Mutating a minibinder against a bacterial sterol-binding protein

The target is a bacterial sterol-binding protein, with the sequence: MSLELVTAGLKEKIGEDCGLGATVKFDFGDSGKLFLDATQTPNIINNDDADAQCTMVLSIENFMSMASGELDGTAAFMSGKLKIQGDMGIAMKLGPMLA

The starting design is an 84-residue minibinder: DAGEEFVALYDEFAEKKAERALRNGASPEEAERKAREFVERYGGAKEALEEFARNQREGFALTPDEHAELRRLFVRFFERVLDD

The two are predicted to dock like this:
């Protein structure tokens, strides 16, 4: 699994306009960052380490498992595989969009 | 405070794990084992909810609708886990 692969996958999954209306950062630790600015159309998706309203800390492996539906988002949060920093409400909106 | 509420909700479900197992027909020994497994498997949840509570204090409060939805998700999740 690589940052480039998950970045491309996110772009394909959410398209140009996902309706989130917020900024999100996925923090994969040593594997890098995946930044989404969904306040614009088209969405901005890159690997910059920018401030976001919601930061989701998880491994790339767990991100892919959640995106594939193999790992439930609530279960990931409750088991500690997913940490959420900032606005939890944004994470709650984002989850259904990635399923 | 939403963060404190969800920590209390976790504690409530953790306490009920053994009781639910007994109600579902487990022996007292099996019920105790299931309660220990619950804490082992979901012990990180309490830490995560405490971090969420810290985030609430830093200005990331949920709206009333978001609070209700999050509560629904947690209760639904824990009810499924109690029957495991």
């Amino acid at each position: 699994m690589s940052l480039e692969l998950v970045t491309a996958g996110l772009k394909e999954k959410i398209g140009e306009d996902c309706g989130l209306g917020a900024t999100v950062k996925f923090d994969f630790g040593d594997s890098g960052k995946l930044f989404l600015d969904a306040t614009q159309t088209p969405n901005i998706i890159n690997n910059d380490d920018a401030d976001a309203q919601c930061t989701m800390v998880l491994s790339i492996e767990n991100f892919m498992s959640m995106a594939s539906g193999e790992l439930d988002g609530t279960a990931a949060f409750m088991s500690g595989k997913l940490k959420i920093q900032g606005d939890m409400g944004i994470a709650m909106k984002l989850g259904p969009m990635l399923a | 405070d939403a963060g404190e509420e969800f920590v209390a909700l976790y504690d409530e479900f953790a306490e009920k794990k053994a009781e639910r197992a007994l109600r579902n027909g487990a022996s007292p020994e099996e019920a105790e084992r299931k309660a220990r497994e619950f804490v082992e498997r979901y012990g990180g949840a309490k830490e995560a909810l405490e971090e969420f509570a810290r985030n609430q204090r830093e200005g990331f409060a949920l709206t009333p609708d978001e609070h209700a939805e999050l509560r629904r998700l947690f209760v639904r999740f824990f009810e499924r886990v109690l029957d495991d």

All structures and outcomes here are computed predictions, not laboratory measurements.

1. The first mutant combines L49Y and F52D, and its predicted affinity is much lower than that of the starting design. On the binder's second helix, Leu49 originally rests against target Phe77, and Phe52 against target Met88. The mutant cannot be placed reliably on the target. Burying a charged aspartate beside methionine is probably costly, and tyrosine may be too bulky, but the two effects cannot be separated. The starting design remains the incumbent, the best design so far.

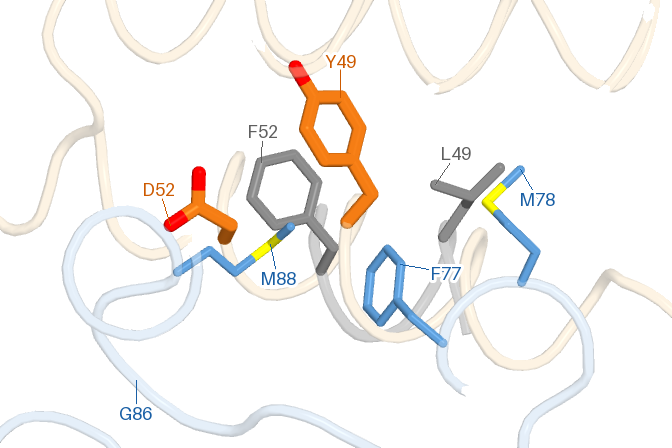
L49Y and F52D near target Phe77, Met78, Gly86 and Met88, with old side chains in gray, new ones in orange and target residues in blue. Here and below, any dashes link polar atoms that lie close in one sampled model; a bond that most other predictions lack is treated as absent in the text.

2. With L49R alone, predicted affinity is lower. Binder Leu49 offers a nonpolar surface to the ring of target Phe77, whereas the arginine mutant has no well-defined binding mode. A long, charged side chain seems poorly suited to this hydrophobic spot, and leucine stays.

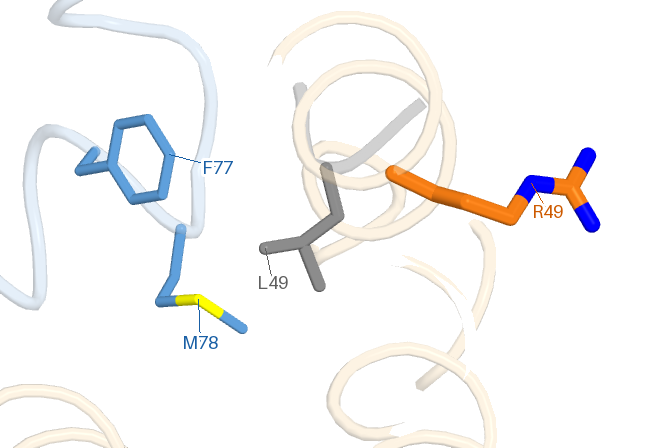
L49R beside target Phe77 and Met78.

3. The mutation F77W has a positive predicted effect. Binder Phe77, on the third helix, lies against target Thr74, Ala75 and Met78, and tryptophan keeps the same partners. Its larger indole ring plausibly covers that helical patch more fully. This mutant becomes the incumbent.

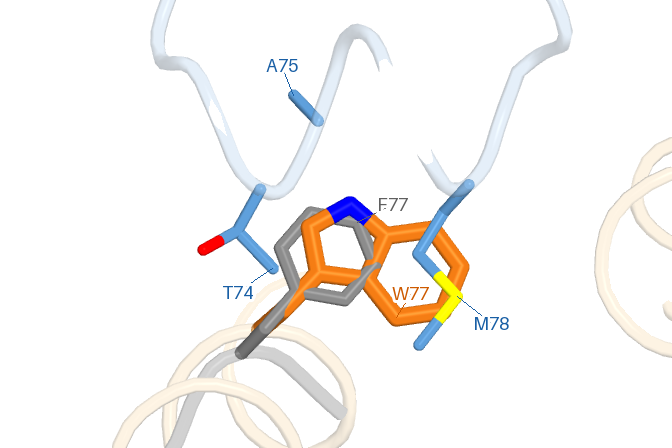
F77W with target Thr74, Ala75 and Met78.

4. Next come A45Y and F52Y together, and predicted affinity is far lower. In the incumbent, binder Ala45 on the second helix sits against target Met78, close enough for their backbones to share a hydrogen bond, while binder Phe52 meets target Met88. No dependable complex is predicted for the mutant. Tyrosine at 45 could force the backbones apart, though the added hydroxyl at 52 may also contribute. Neither mutation is kept.

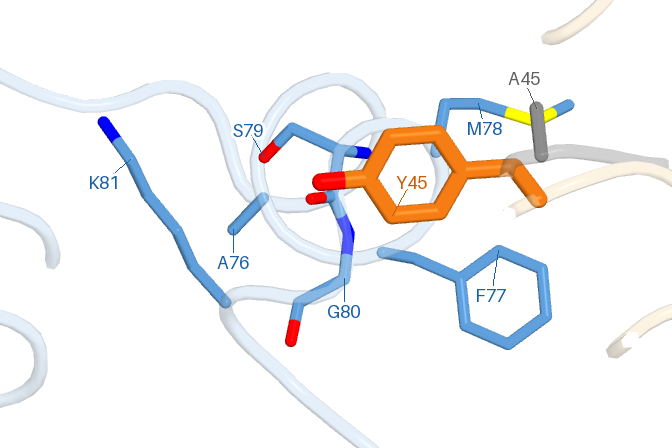
A45Y laid onto the earlier design's pose, near the target stretch from Ala76 to Lys81.

5. For F78T, the predicted effect is strongly negative. Binder Phe78, on the third helix, contacts target Met78, and with threonine the binder's placement becomes uncertain. Aromatic rings pair well with methionine's polarizable sulfur, and a short polar side chain probably cannot replace that packing. The incumbent stands.

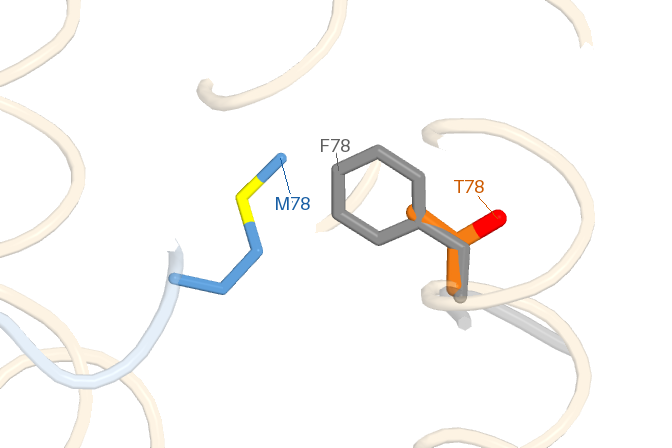
F78T next to target Met78.

6. W77I gives much lower predicted affinity. Binder Trp77 spans target Thr74, Ala75 and Met78, but the isoleucine mutant finds no clear position on the target. Isoleucine is also hydrophobic, which suggests that this site needs a broad, flat surface as well. Tryptophan is retained.

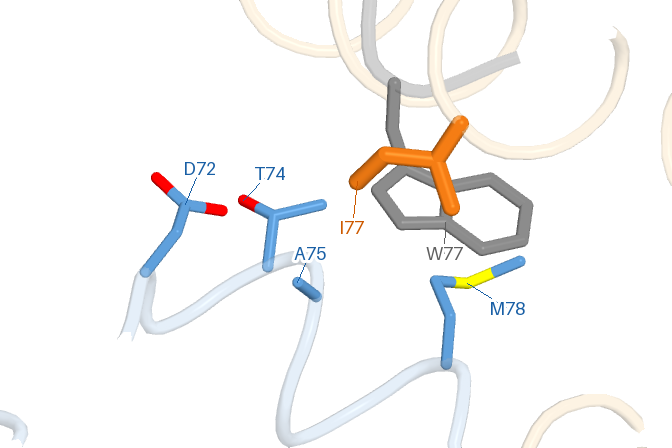
W77I with target Asp72, Thr74, Ala75 and Met78.

7. Pairing A45L with F60Y has a large negative predicted effect. Before the change, binder Ala45 makes its close approach to target Met78, and Phe60, in a binder loop, lies over target loop residues Gly86 and Asp87. The mutant's contacts are too uncertain to read. Crowding at 45 would agree with mutant 4, but again a second mutation prevents a firm assignment. The pair is dropped.

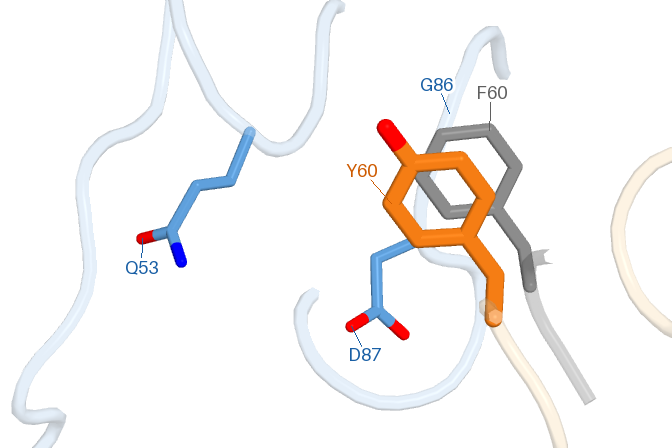
F60Y near target Gln53, Gly86 and Asp87.

8. With G44P, predicted affinity is higher. Binder Gly44, on the second helix, only grazes target Met78, and proline lightly brushes both Met78 and Ser79. Such faint contacts explain little. Proline restricts the backbone where glycine leaves it flexible, so it may steady the neighboring Ala45 for its hydrogen bond to the target. The new incumbent carries G44P and F77W.

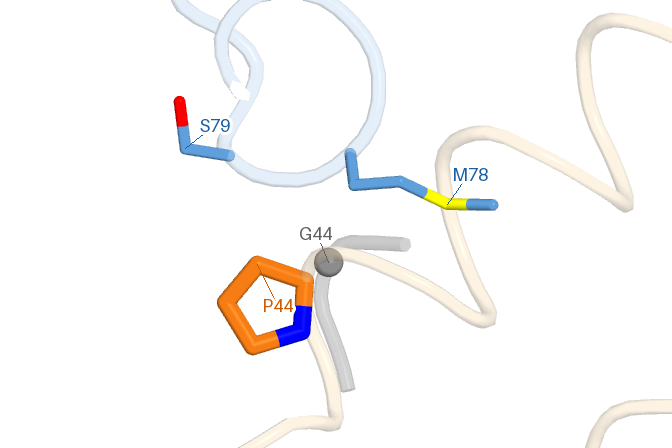
G44P beside target Met78 and Ser79.

9. The predicted effect of L49K is strongly negative. In the current incumbent, binder Leu49 leans on target Met78, and the lysine mutant yields no trustworthy complex. Together with L49R, this suggests that the nonpolar surface around target Phe77 and Met78 tolerates a positive charge poorly. Leucine stays.

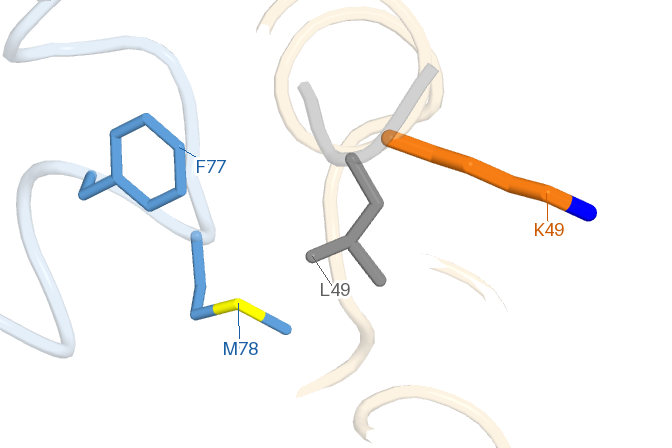
L49K with target Phe77 and Met78.

10. W77L makes predicted affinity far lower. The incumbent's Trp77 covers target Thr74, Ala75 and Met78, while the leucine mutant has no settled binding mode and is set aside. Leucine branches differently from isoleucine yet fares similarly, so the likely problem in both is the loss of a large aromatic face.

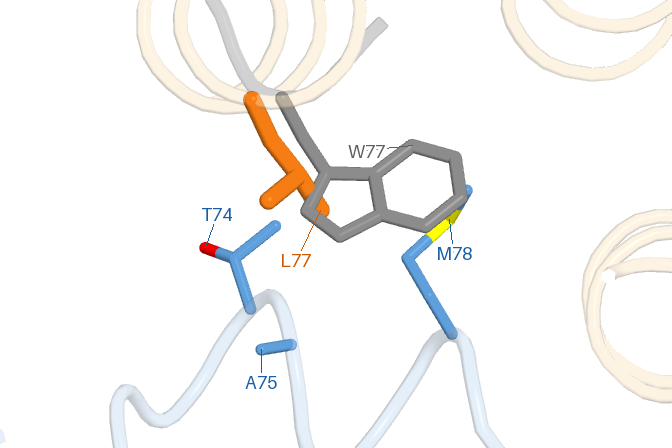
W77L against target Thr74, Ala75 and Met78.

11. A mutant carrying F52L and W77F has lower predicted affinity. Binder Leu52 still reaches target Met88, and binder Phe77 still meets target Thr74, Ala75 and Met78, but the contact between binder Leu49 and target Met78 disappears. Because W77F reverses the gain of mutant 3, it is a reasonable suspect, although the effect of F52L is not isolated. The incumbent is unchanged.

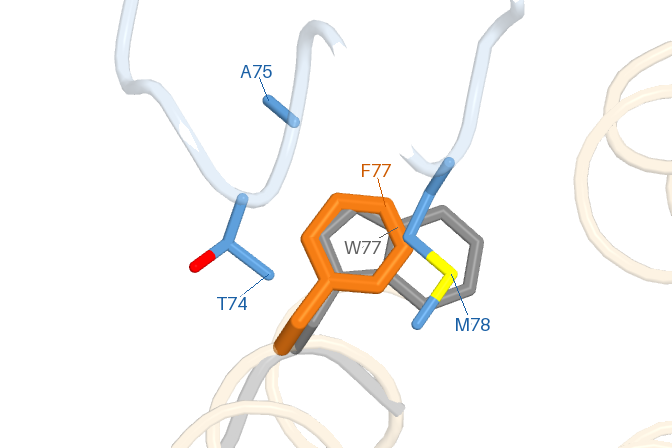
W77F with target Thr74, Ala75 and Met78.

12. Combining E51R with F52L has a positive predicted effect. On the second helix, binder Glu51 hardly reaches target Lys83, whereas Arg51 lies against it. Both arginine and lysine are positive, so any benefit from this contact presumably comes from packing their long side chains. Binder Leu52 keeps target Met88 and adds target Phe77. Elsewhere, binder Pro44 settles onto target Ser79 and binder Leu70 gains target Met88, suggesting a snugger overall fit. Neither mutation can be credited alone, and both join the incumbent.

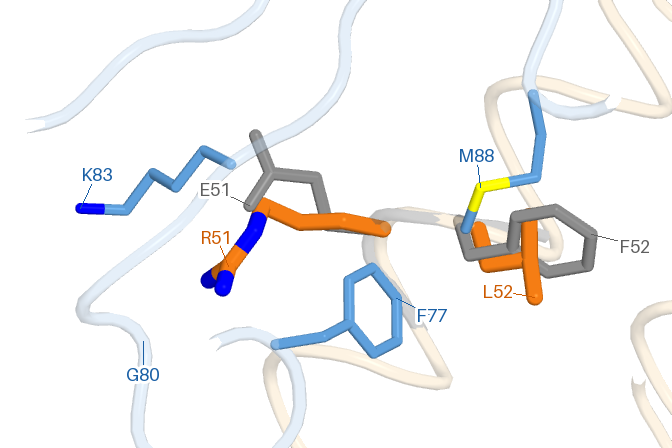
E51R and F52L among target Phe77, Gly80, Lys83 and Met88.

13. Y42H leaves predicted affinity essentially unchanged. Binder Tyr42, on the second helix, touches target Met78 in the starting design but has no consistent partner in the incumbent, and histidine has none either. The position appears to matter little in this arrangement, and the incumbent keeps tyrosine.

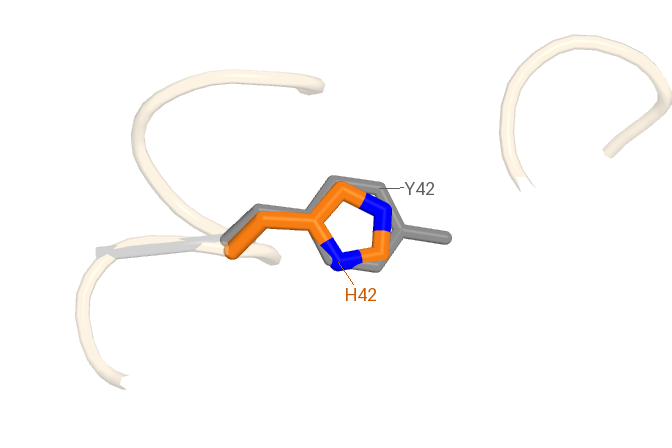
Y42H, with no target residue close enough to be drawn.

14. With F78Y, predicted affinity is much lower. Binder Phe78 presses against target Met78, but tyrosine holds no stable contact with the target, and binder Leu52 also loses target Phe77. The only chemical difference is a hydroxyl, which may lack room or a hydrogen-bond partner and so shift the interface. Phenylalanine is kept.

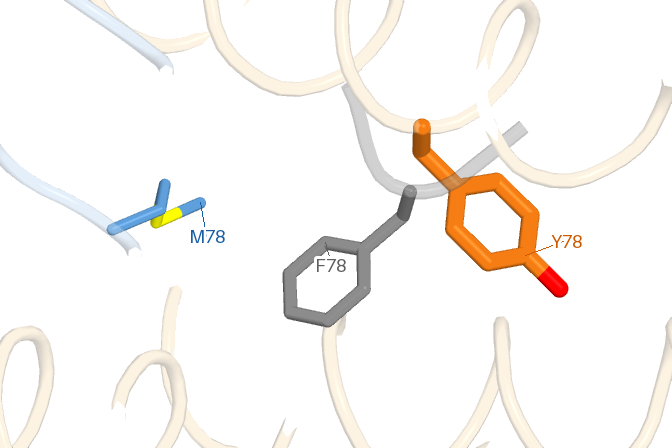
F78Y beside target Met78.

15. The single mutation A45V has a strongly negative predicted effect. Binder Ala45 both nestles against target Met78 and hydrogen-bonds to its backbone, while the valine mutant cannot be positioned with confidence. This isolates position 45, as mutants 4 and 7 do not. All three fit the inference that there is little room here for anything larger than alanine, which stays.

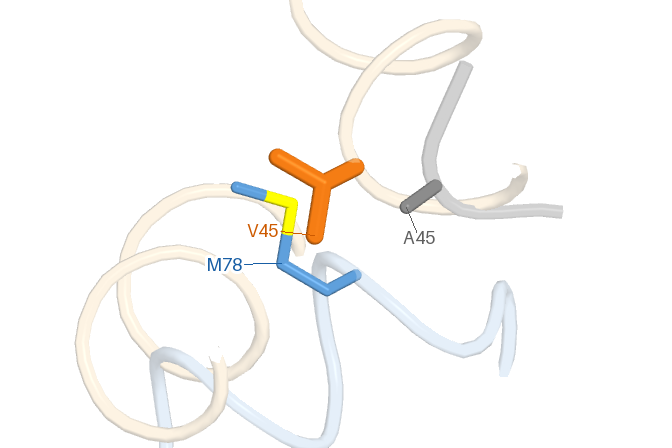
A45V laid onto the earlier design's pose, next to target Met78.

16. For V39R, predicted affinity is higher. Neither valine nor arginine at this position on the binder's second helix makes a lasting contact with the target, so the contacts do not explain the gain. An indirect effect is possible, since arginine favors helices more than valine does and also alters the binder's net charge. The mutant becomes the incumbent.

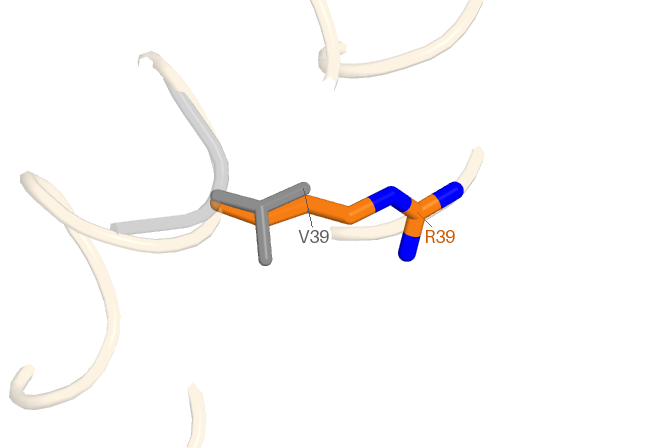
V39R, with no target residue near enough to appear.

17. Together, F60R and W77F give far lower predicted affinity. In the incumbent, binder Phe60 covers target Gly86 and Asp87, and binder Trp77 covers target Thr74, Ala75 and Met78. The mutant has no reliable bound arrangement, so nothing supports a salt bridge from Arg60 to target Asp87. The smaller ring at 77 probably costs something, and losing the ring at 60 may add to it, but their shares are unknown. The incumbent holds.

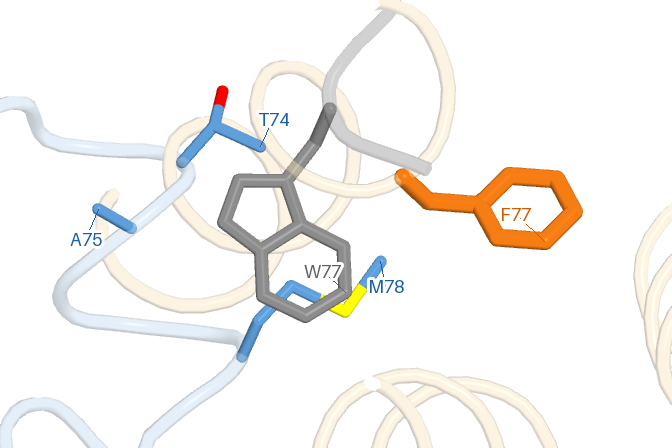
W77F laid onto the earlier design's pose, with target Thr74, Ala75 and Met78.

The best design overall is mutant 16, which carries V39R, G44P, E51R, F52L and F77W. Its predicted affinity is much higher than that of the starting design, and its interface is modelled with confidence. Its sequence is: DAGEEFVALYDEFAEKKAERALRNGASPEEAERKAREFRERYGPAKEALERLARNQREGFALTPDEHAELRRLFVRWFERVLDD

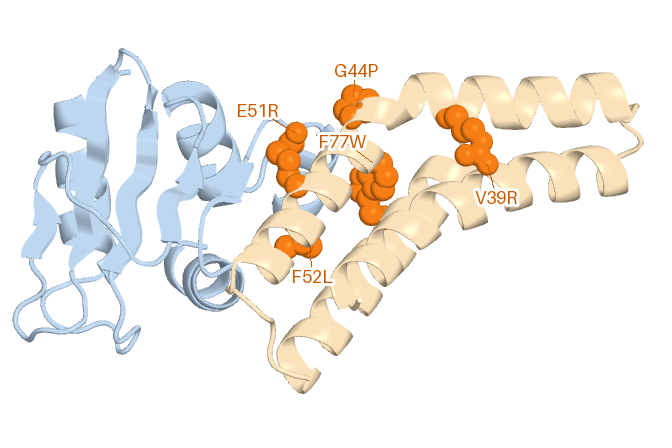
The whole final complex, with the target in pale blue, the binder in pale orange and side chains that differ from the start as orange spheres.

The predictions favor a binder that covers the target's hydrophobic Phe77, Met78, Met88 and Met92 with two helices and a loop. Target Met78 is the focus, surrounded by binder Ala45, Leu49, Phe74, Trp77 and Phe78. Binder position 45 should stay small, apparently to allow the backbone hydrogen bond, and 49 does best as nonpolar leucine. Position 77 prefers a broad aromatic ring, with tryptophan ahead of phenylalanine, and 78 prefers phenylalanine.

Around this core, the predictions favor proline at binder position 44, arginine at 39 for reasons the contacts leave open, and the pair of Arg51, against target Lys83, and Leu52, against target Phe77 and Met88. Other modelled contacts are not tested individually. Binder Ala48 meets target Phe77, while binder Leu62, Glu66, Glu69 and Leu70 cover the region of target Met88 and Met92. Binder Phe60 and Asn55 lie on the target loop at Gly86, with Asn55 hydrogen-bonding to its backbone, and binder Arg80 forms a salt bridge with target Asp72.

In the binder, the predictions disfavor added bulk at 45, a positive charge at 49, an aliphatic side chain at 77 and a hydroxyl-bearing one at 78. Aspartate or tyrosine at 52 and tyrosine or arginine at 60 also call for caution, though they appear only in double mutants.